# A nanobody against a DUF488 family protein

The surface this nanobody covers is a set of helices and a trailing loop on a DUF488 family protein from a Gammaproteobacteria bacterium. It mixes arginines and acidic residues with greasy leucines and prolines. All structures and binding effects here are computed, and experiments would be needed to confirm them.

Target sequence: MPIRCTKHVYAPPEADDGCRIIVMRRYPRGVAKWRAHGFLPELAPTLPLVHWYHEQKNAIEAQWHNADPERFGTEIARFWRVYSRRYLSEMRRQRPLIEWLSALERDFGLTLTLLCACHDHRLCHRSLLADLIAESPARRPRR

Starting nanobody: EVQLVESGGGVVQPGGSLRLSCVASRIRFQYIDMAWYRQTPGNQRDWLATITSDGSTNYADSVKGRFTVSRDNAKNTVYLQMNSLRPEDTALYYCRDDFWEYWGQGTLVTVSS

Here is the predicted structure of the unmutated complex.
Amino acid sequence: MPIRCTKHVYAPPEADDGCRIIVMRRYPRGVAKWRAHGFLPELAPTLPLVHWYHEQKNAIEAQWHNADPERFGTEIARFWRVYSRRYLSEMRRQRPLIEWLSALERDFGLTLTLLCACHDHRLCHRSLLADLIAESPARRPRR
Amino acid sequence: EVQLVESGGGVVQPGGSLRLSCVASRIRFQYIDMAWYRQTPGNQRDWLATITSDGSTNYADSVKGRFTVSRDNAKNTVYLQMNSLRPEDTALYYCRDDFWEYWGQGTLVTVSS
């Protein structure tokens, strides 16, 4: 079965990446169009959420990173929980697209690689999105 | 793929109690809102309660004070504690994954003398 992957958008393409999909709000500078098979900005966080992310993360780093590393860790964890809930709330409107991507992997044997510019994939929407694709139902439940 | 399995239904006398369980196959269950509904024949499903990913709860007026929703994220499980049951609580009870709008198969609760 194909395995869903995430990569930094500027990381070199590899032969086993399969279908490469950029999940950023805007197309990244310096990435030629042949380097990706799809561009799905709908699966990126909205600009207000992106601004909130950077504002909060930068404030936490400035206040705690050097002064109190233990507090930095707890604040980053709280920040990530809030972000994760907000991103998943935004993705409710994108369920049909996520289901379609899951069907490509599951039913047609395509490998998907999700691309974004975040430095740490653990603090990035692409990790949340990969899990949503993995768990998407194959059939819609009864209404 | 997500699956929801309800259990704990049964026959109980008026004034009695039951605890329903719903086990969800979710990778990130801790970030997902869950809800309980019920349905009588020929009617639409009625919303009863919601529990958000962070544990906040809301209830329909018809069950407030009698029903309590809770969750155990380590077990991927949501619960509905039903107290002071009445004959009008007789229904098929469903849990729902609020992200995928996915339903379980339901568990039957009958409140009867």

Numbering runs sequentially along each chain, without an antibody scheme. Mutations are always in the binder, whose variable loops are CDR1, CDR2 and CDR3. Each trial is compared with the current lead, initially the starting design.

## CDR3 and its neighbours

In CDR1, I27 rests against the target's D131 and hydrogen-bonds to E135 through its backbone. In CDR3, W100 lies among the target's R95, I98, E99, L132, S136 and P137. Is predicted binding worse or better with I27R and W100L?

Far worse, and no reliable complex is modelled. Leucine may be too small to replace the broad indole ring, though the new arginine could share the blame.

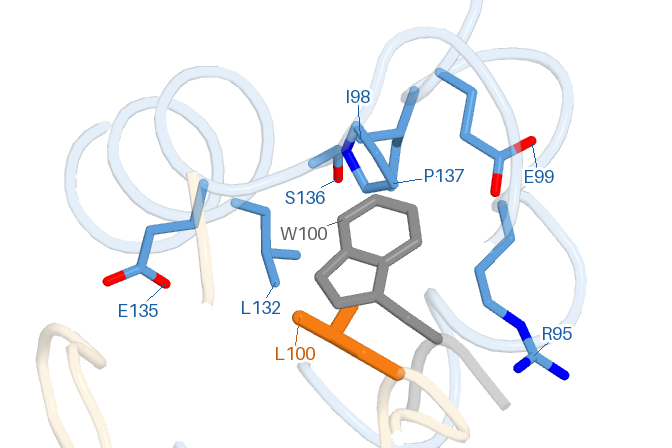
W100L beside target R95, E99, L132 and P137, with the old side chain gray, the new one orange and target residues blue. The close-ups each come from a single predicted structure, whose polar contacts are dashed; only those that persist from model to model count as bonds in the text.

S53 in CDR2 grazes the target's R85. In CDR3, F99 sits among target L88, M91, R92, R95 and L132, while E101 forms salt bridges with R92 and R95. With S53A, F99W and E101D, which word fits the predicted binding: stronger or weaker?

Stronger, and all three mutations enter the current lead. W99 keeps the phenylalanine's contacts and adds a hydrogen bond to the L88 backbone, plausibly through the ring NH that phenylalanine lacks. A53 settles against R85, D101 trades the salt bridges for a backbone hydrogen bond to target R140, and W100 gains hydrogen bonds. We cannot divide the credit.

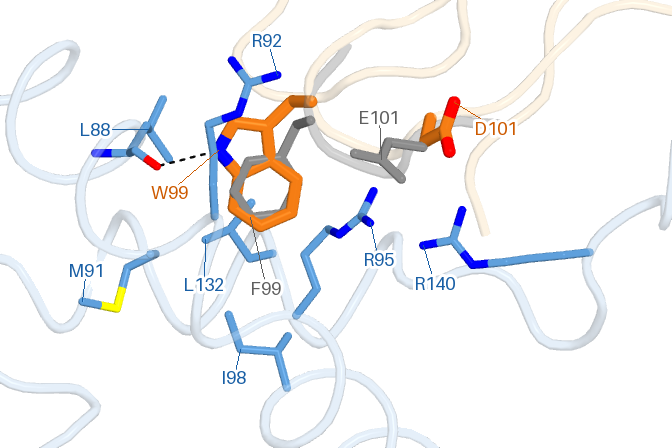
F99W and E101D with target L88, M91, R92, R95 and R140.

## CDR1 and CDR2 along the helices

The binder's Y31 lies against target R81, S84, R85 and L88, while its D33 and D54 each form a salt bridge with R85. What do you predict Y31H, D33G and D54N do to complex formation?

It is predicted to be heavily disfavoured, with no dependable binding arrangement. Removing both negative charges beside R85 is a likely cost, and histidine also offers less surface than tyrosine.

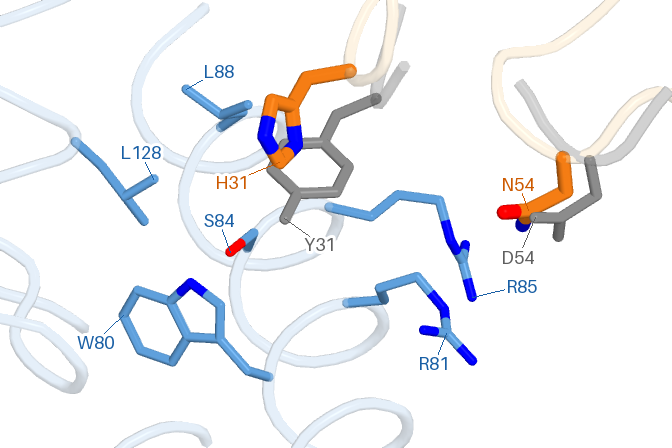
Y31H and D54N near target R81, S84, R85 and L88.

Next to I27, which contacts target D131 and E135, the binder's R28 leans on L128 and pairs its charge with D131. Do I27L and R28P leave predicted binding increased, decreased or unchanged?

Greatly decreased, and the nanobody finds no convincing placement. Proline restricts the backbone and has no NH to donate, so it may distort this stretch of CDR1. The leucine's share is unknown.

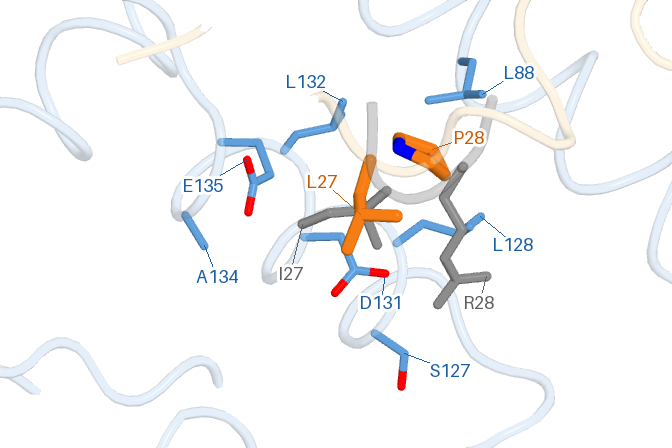
R28P and I27L with target L128, D131 and E135.

## The aromatic pair and the charges around it

W99 contacts the target's L88, M91, R92, R95 and L132, and W100 spans E99, L132, E135, S136 and P137. Would you say W99F and W100F weaken or strengthen the modelled grip?

They weaken it. F99 loses touch with L88, and F100 loses the hydrogen bonds to E135 and R140 and the contact with E99. Aromatic character alone seems insufficient, and tryptophan's size and ring NH probably both help.

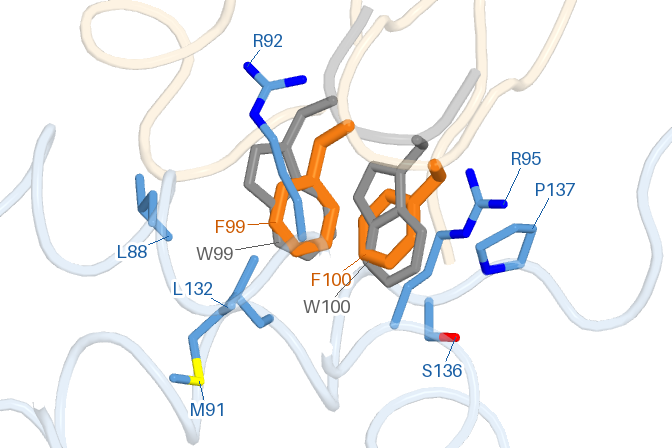
W100F and W99F among target L88, M91, R92, R95, L132 and P137.

The binder's D54 pairs with target R85, and the backbone of D101 bonds to target R140. So, D54E with D101N: good idea or bad idea for binding?

Bad idea, as predicted binding drops steeply and the docking becomes uncertain. Glutamate keeps the charge but may reach too far, while asparagine removes a negative charge near several target arginines. Either could matter.

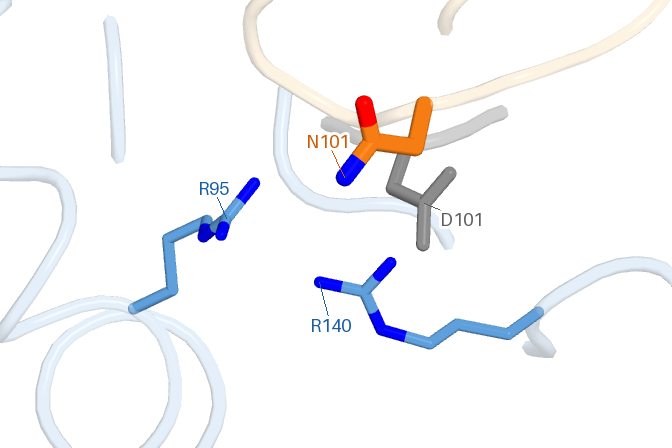
D101N with target R95 and R140.

T52 in CDR2 only brushes the target's R85, and D98 in CDR3 makes a backbone hydrogen bond to R92. Is predicted binding worse or better with T52A and D98T?

Neither; it is about the same, and the current lead stays. A52 has no lasting contact, but T98 keeps the hydrogen bond, as a backbone interaction can. D101 shifts from R140 to salt bridges with R92 and R95, perhaps offsetting the lost charge.

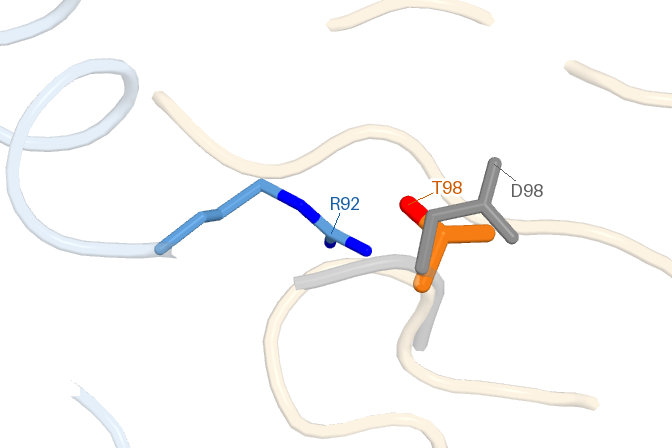
D98T beside target R92.

R28 contacts the target's L128 and D131, D33 pairs with R85, and Y102 in CDR3 rests on P137 and P141. Should we expect stronger or weaker binding from R28K, D33N and Y102E?

Weaker, by prediction. K28 keeps the D131 salt bridge but loses the surrounding packing, N33 lets go of R85, and E102 retains only P137. A neutral amide is probably a poorer partner for arginine, and glutamate a poorer cover for prolines.

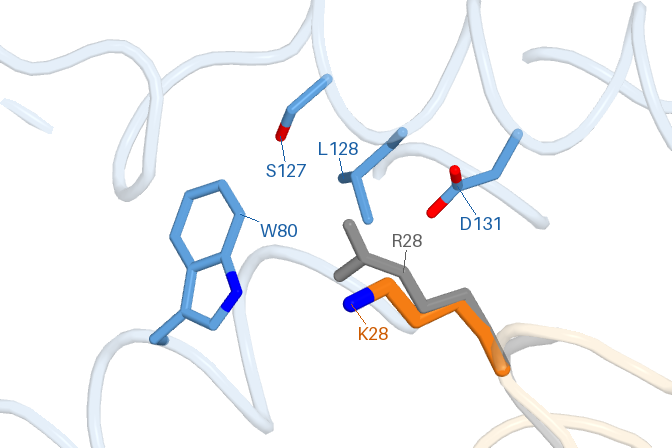
R28K near target L128 and D131.

I27 touches target D131 and E135, A53 rests on R85, and W99 fills the space around L88, M91 and L132. How do I27N, A53G and W99L affect complex formation?

It is predicted to be disfavoured. N27 adds a hydrogen bond to E135, but G53 hardly reaches R85 and L99 touches only R92. The extra polar contact apparently cannot repay the lost packing.

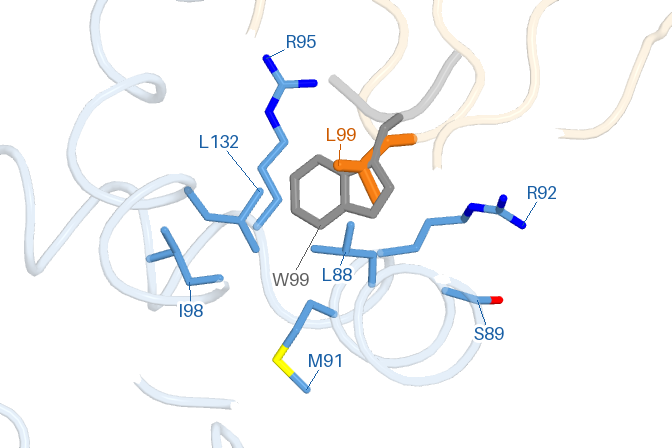
W99L with target L88, M91, R92, R95 and L132.

## The trailing loop and the helical face

D101 bonds through its backbone to the target's R140, and Y102 covers P137 and P141. With D101Y and Y102I, is predicted binding increased, decreased or unchanged?

Decreased. I102 still meets both prolines, but Y101 merely skims R92, R95 and P141, and W100 loses its backbone bond to R95. Giving up an acid in such positive surroundings may be the larger cost.

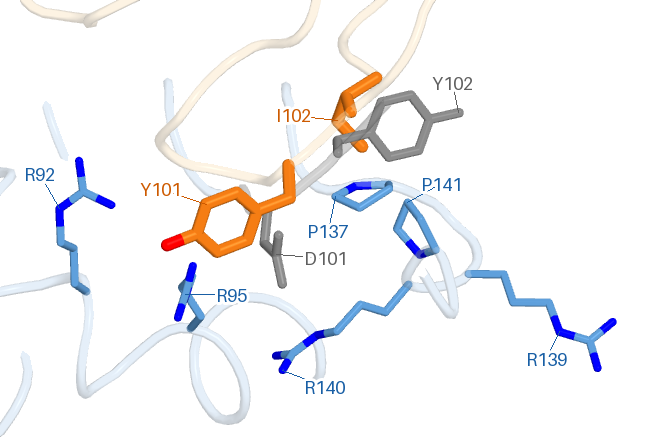
Y102I and D101Y near target R92, R95, R140, P137 and P141.

The binder's R28 pairs with target D131 and its D54 with R85, while W100 stretches from E99 to P137. Do R28D, D54E and W100S weaken or strengthen the modelled grip?

They weaken it severely, leaving no trustworthy complex. Aspartate would face another acid in D131, and serine would leave most of the tryptophan's space empty. The longer acid at 54 may add to the trouble.

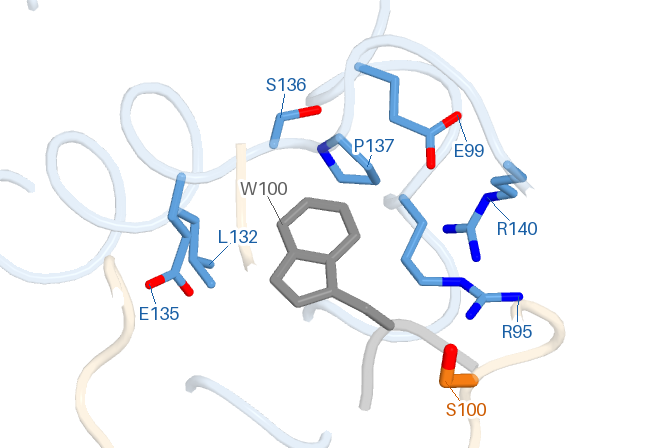
W100S laid onto the current lead's pose, with target R95, E99, L132, E135 and P137.

Again R28 lies by target L128 and D131 and D54 by R85, with Y102 on the prolines of the target's loop. Are R28Y, D54S and Y102G a good or bad idea for binding?

Bad: predicted binding falls sharply, and no orientation is credible. Serine cannot form the salt bridge, glycine has no side chain to lay over the prolines, and tyrosine may fit awkwardly at 28.

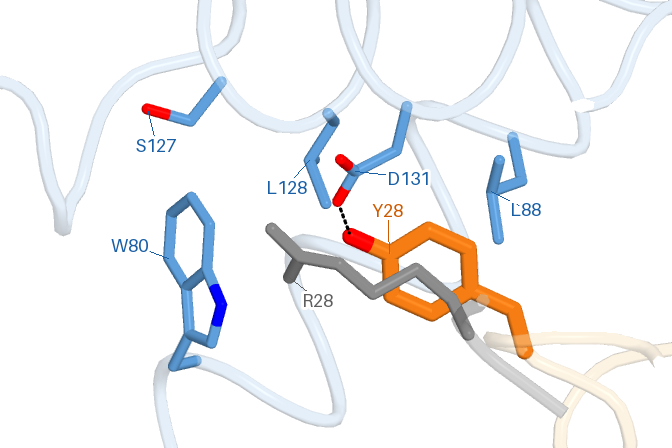
R28Y near target W80, L88, L128 and D131.

R28 touches the target's L128, and Y31 and W99 both touch its L88. Is predicted binding worse or better with R28Y, Y31W and W99Q?

Much worse, without a well-defined complex. Larger rings might crowd CDR1, while glutamine puts a polar group in a largely greasy site. More aromatic bulk in one loop evidently does not rescue this combination.

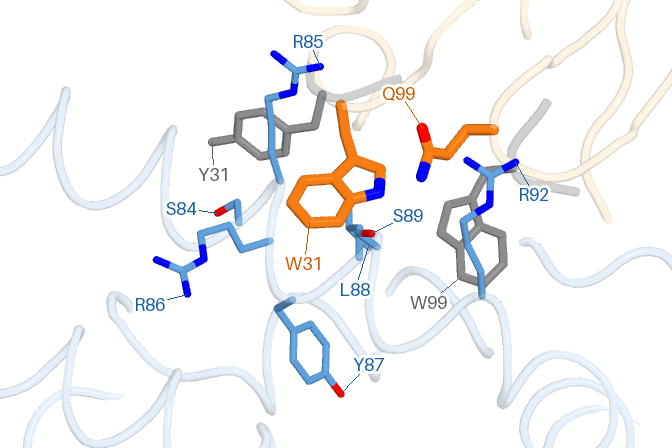
Y31W and W99Q laid onto the current lead's pose, with target S84, R85, L88 and R92.

Y31 sits by the target's R81 and R85, and W100 contacts L132 and hydrogen-bonds to E135. Stronger or weaker with Y31R and W100F?

Far weaker, by prediction, and the placement is unreliable. The earlier variant containing F100 still formed a modelled complex, so suspicion falls on R31, which would bring a positive charge up to the target's arginines.

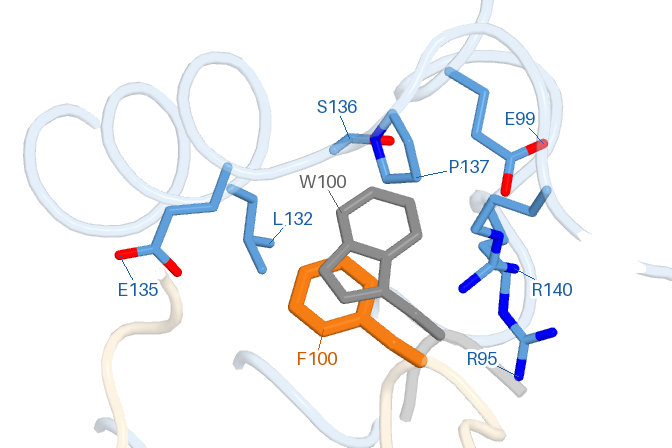
W100F with target R95, E99, L132, E135 and P137.

## Around R85 and E135

The binder's D33 and D54 share the target's R85 as a salt-bridge partner. What is your forecast for complex formation with D33W and D54E?

It is predicted to be strongly disfavoured, with no settled docking. Tryptophan replaces a charge with bulk. Every variant containing D54E has fared very poorly, which suggests side-chain length matters, although that mutation never appears alone.

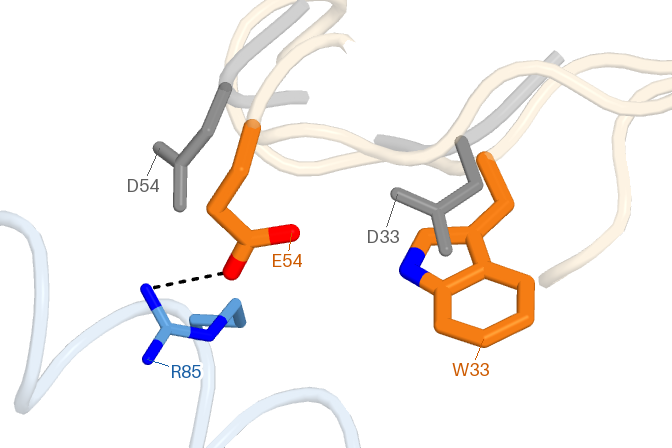
D54E and D33W beside target R85.

R28 lies against target L128 and forms its salt bridge with D131, while T52 is at the very edge of R85. Do R28T and T52D leave predicted binding increased, decreased or unchanged?

Increased, and both join the current lead. T28 gives up the salt bridge, but contacts L88 and E135 and hydrogen-bonds to E135 through both side chain and backbone. A compact hydroxyl-bearing residue seems to fit where proline, lysine, aspartate and tyrosine did not help. D52 still only grazes R85, though its charge may contribute.

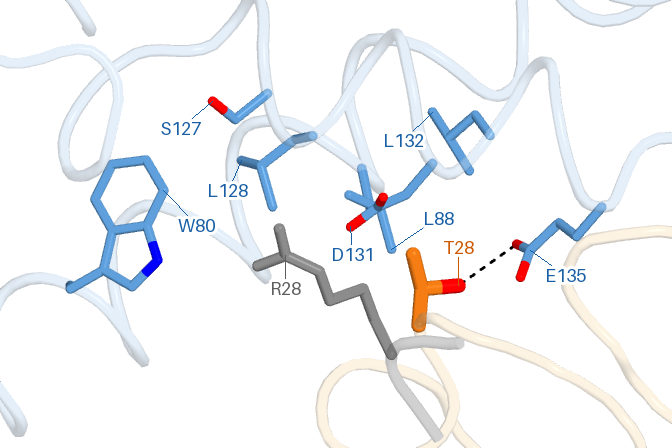
R28T among target L88, L128, D131, L132 and E135.

R26 in CDR1 rests against the target's E135 and forms a salt bridge with it, whereas the binder's R96 has no persistent target contact. Would R26M and R96K weaken or strengthen the modelled grip?

They strengthen it, and both are kept. M26 stays against E135 without the salt bridge, and K96 remains out of contact. Elsewhere, T28 gains target L132, D54 packs against R85, and W99 adds a backbone bond to R92. A small resettling may be responsible, but the contacts at the mutated positions do not explain the gain.

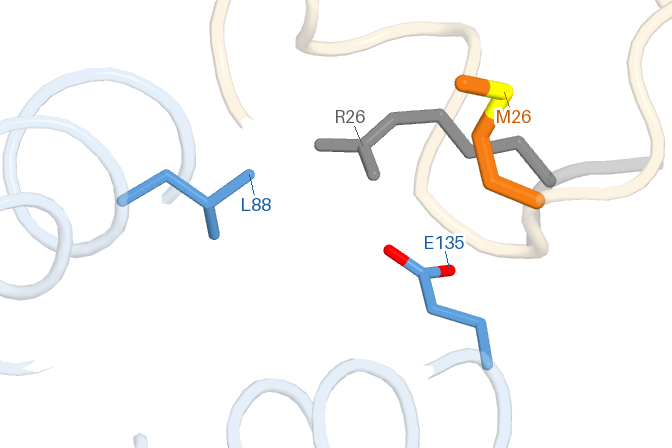
R26M with target L88 and E135.

## What this target wants

The best design overall carries R26M, R28T, T52D, S53A, R96K, F99W and E101D. It is predicted to bind far better than the start, with a confidently modelled interface.

Final nanobody: EVQLVESGGGVVQPGGSLRLSCVASMITFQYIDMAWYRQTPGNQRDWLATIDADGSTNYADSVKGRFTVSRDNAKNTVYLQMNSLRPEDTALYYCKDDWWDYWGQGTLVTVSS

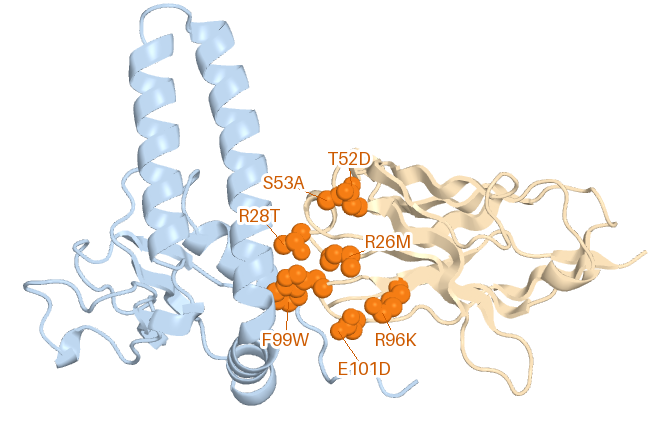
The whole final complex, with the target pale blue, the binder pale orange and side chains that differ from the start as orange spheres.

Because mutations came in groups, these preferences are inferences. The predictions favor tryptophans at binder positions 99 and 100, covering the target from L88 and M91 across L132 to P137, with hydrogen bonds at their edges. They favor tyrosine at 31 against the helix bearing L88, and at 102 over P137 and P141.

The target's arginines call for acids: the binder's D33 and D54 at R85, with D54 also reaching R81, and D101 at R92 and R95. Near the target's D131 and E135, fit appears to matter more than opposite charge, and the favored residues are methionine at 26, isoleucine at 27 and threonine at 28. Alanine suits 53, while 52 and 98 look more tolerant.

The predictions argue against shrinking either tryptophan, neutralizing the acids at 33, 54 and 101, lengthening D54, placing a positive charge at 31, and putting proline, aspartate or a bulky ring at 28.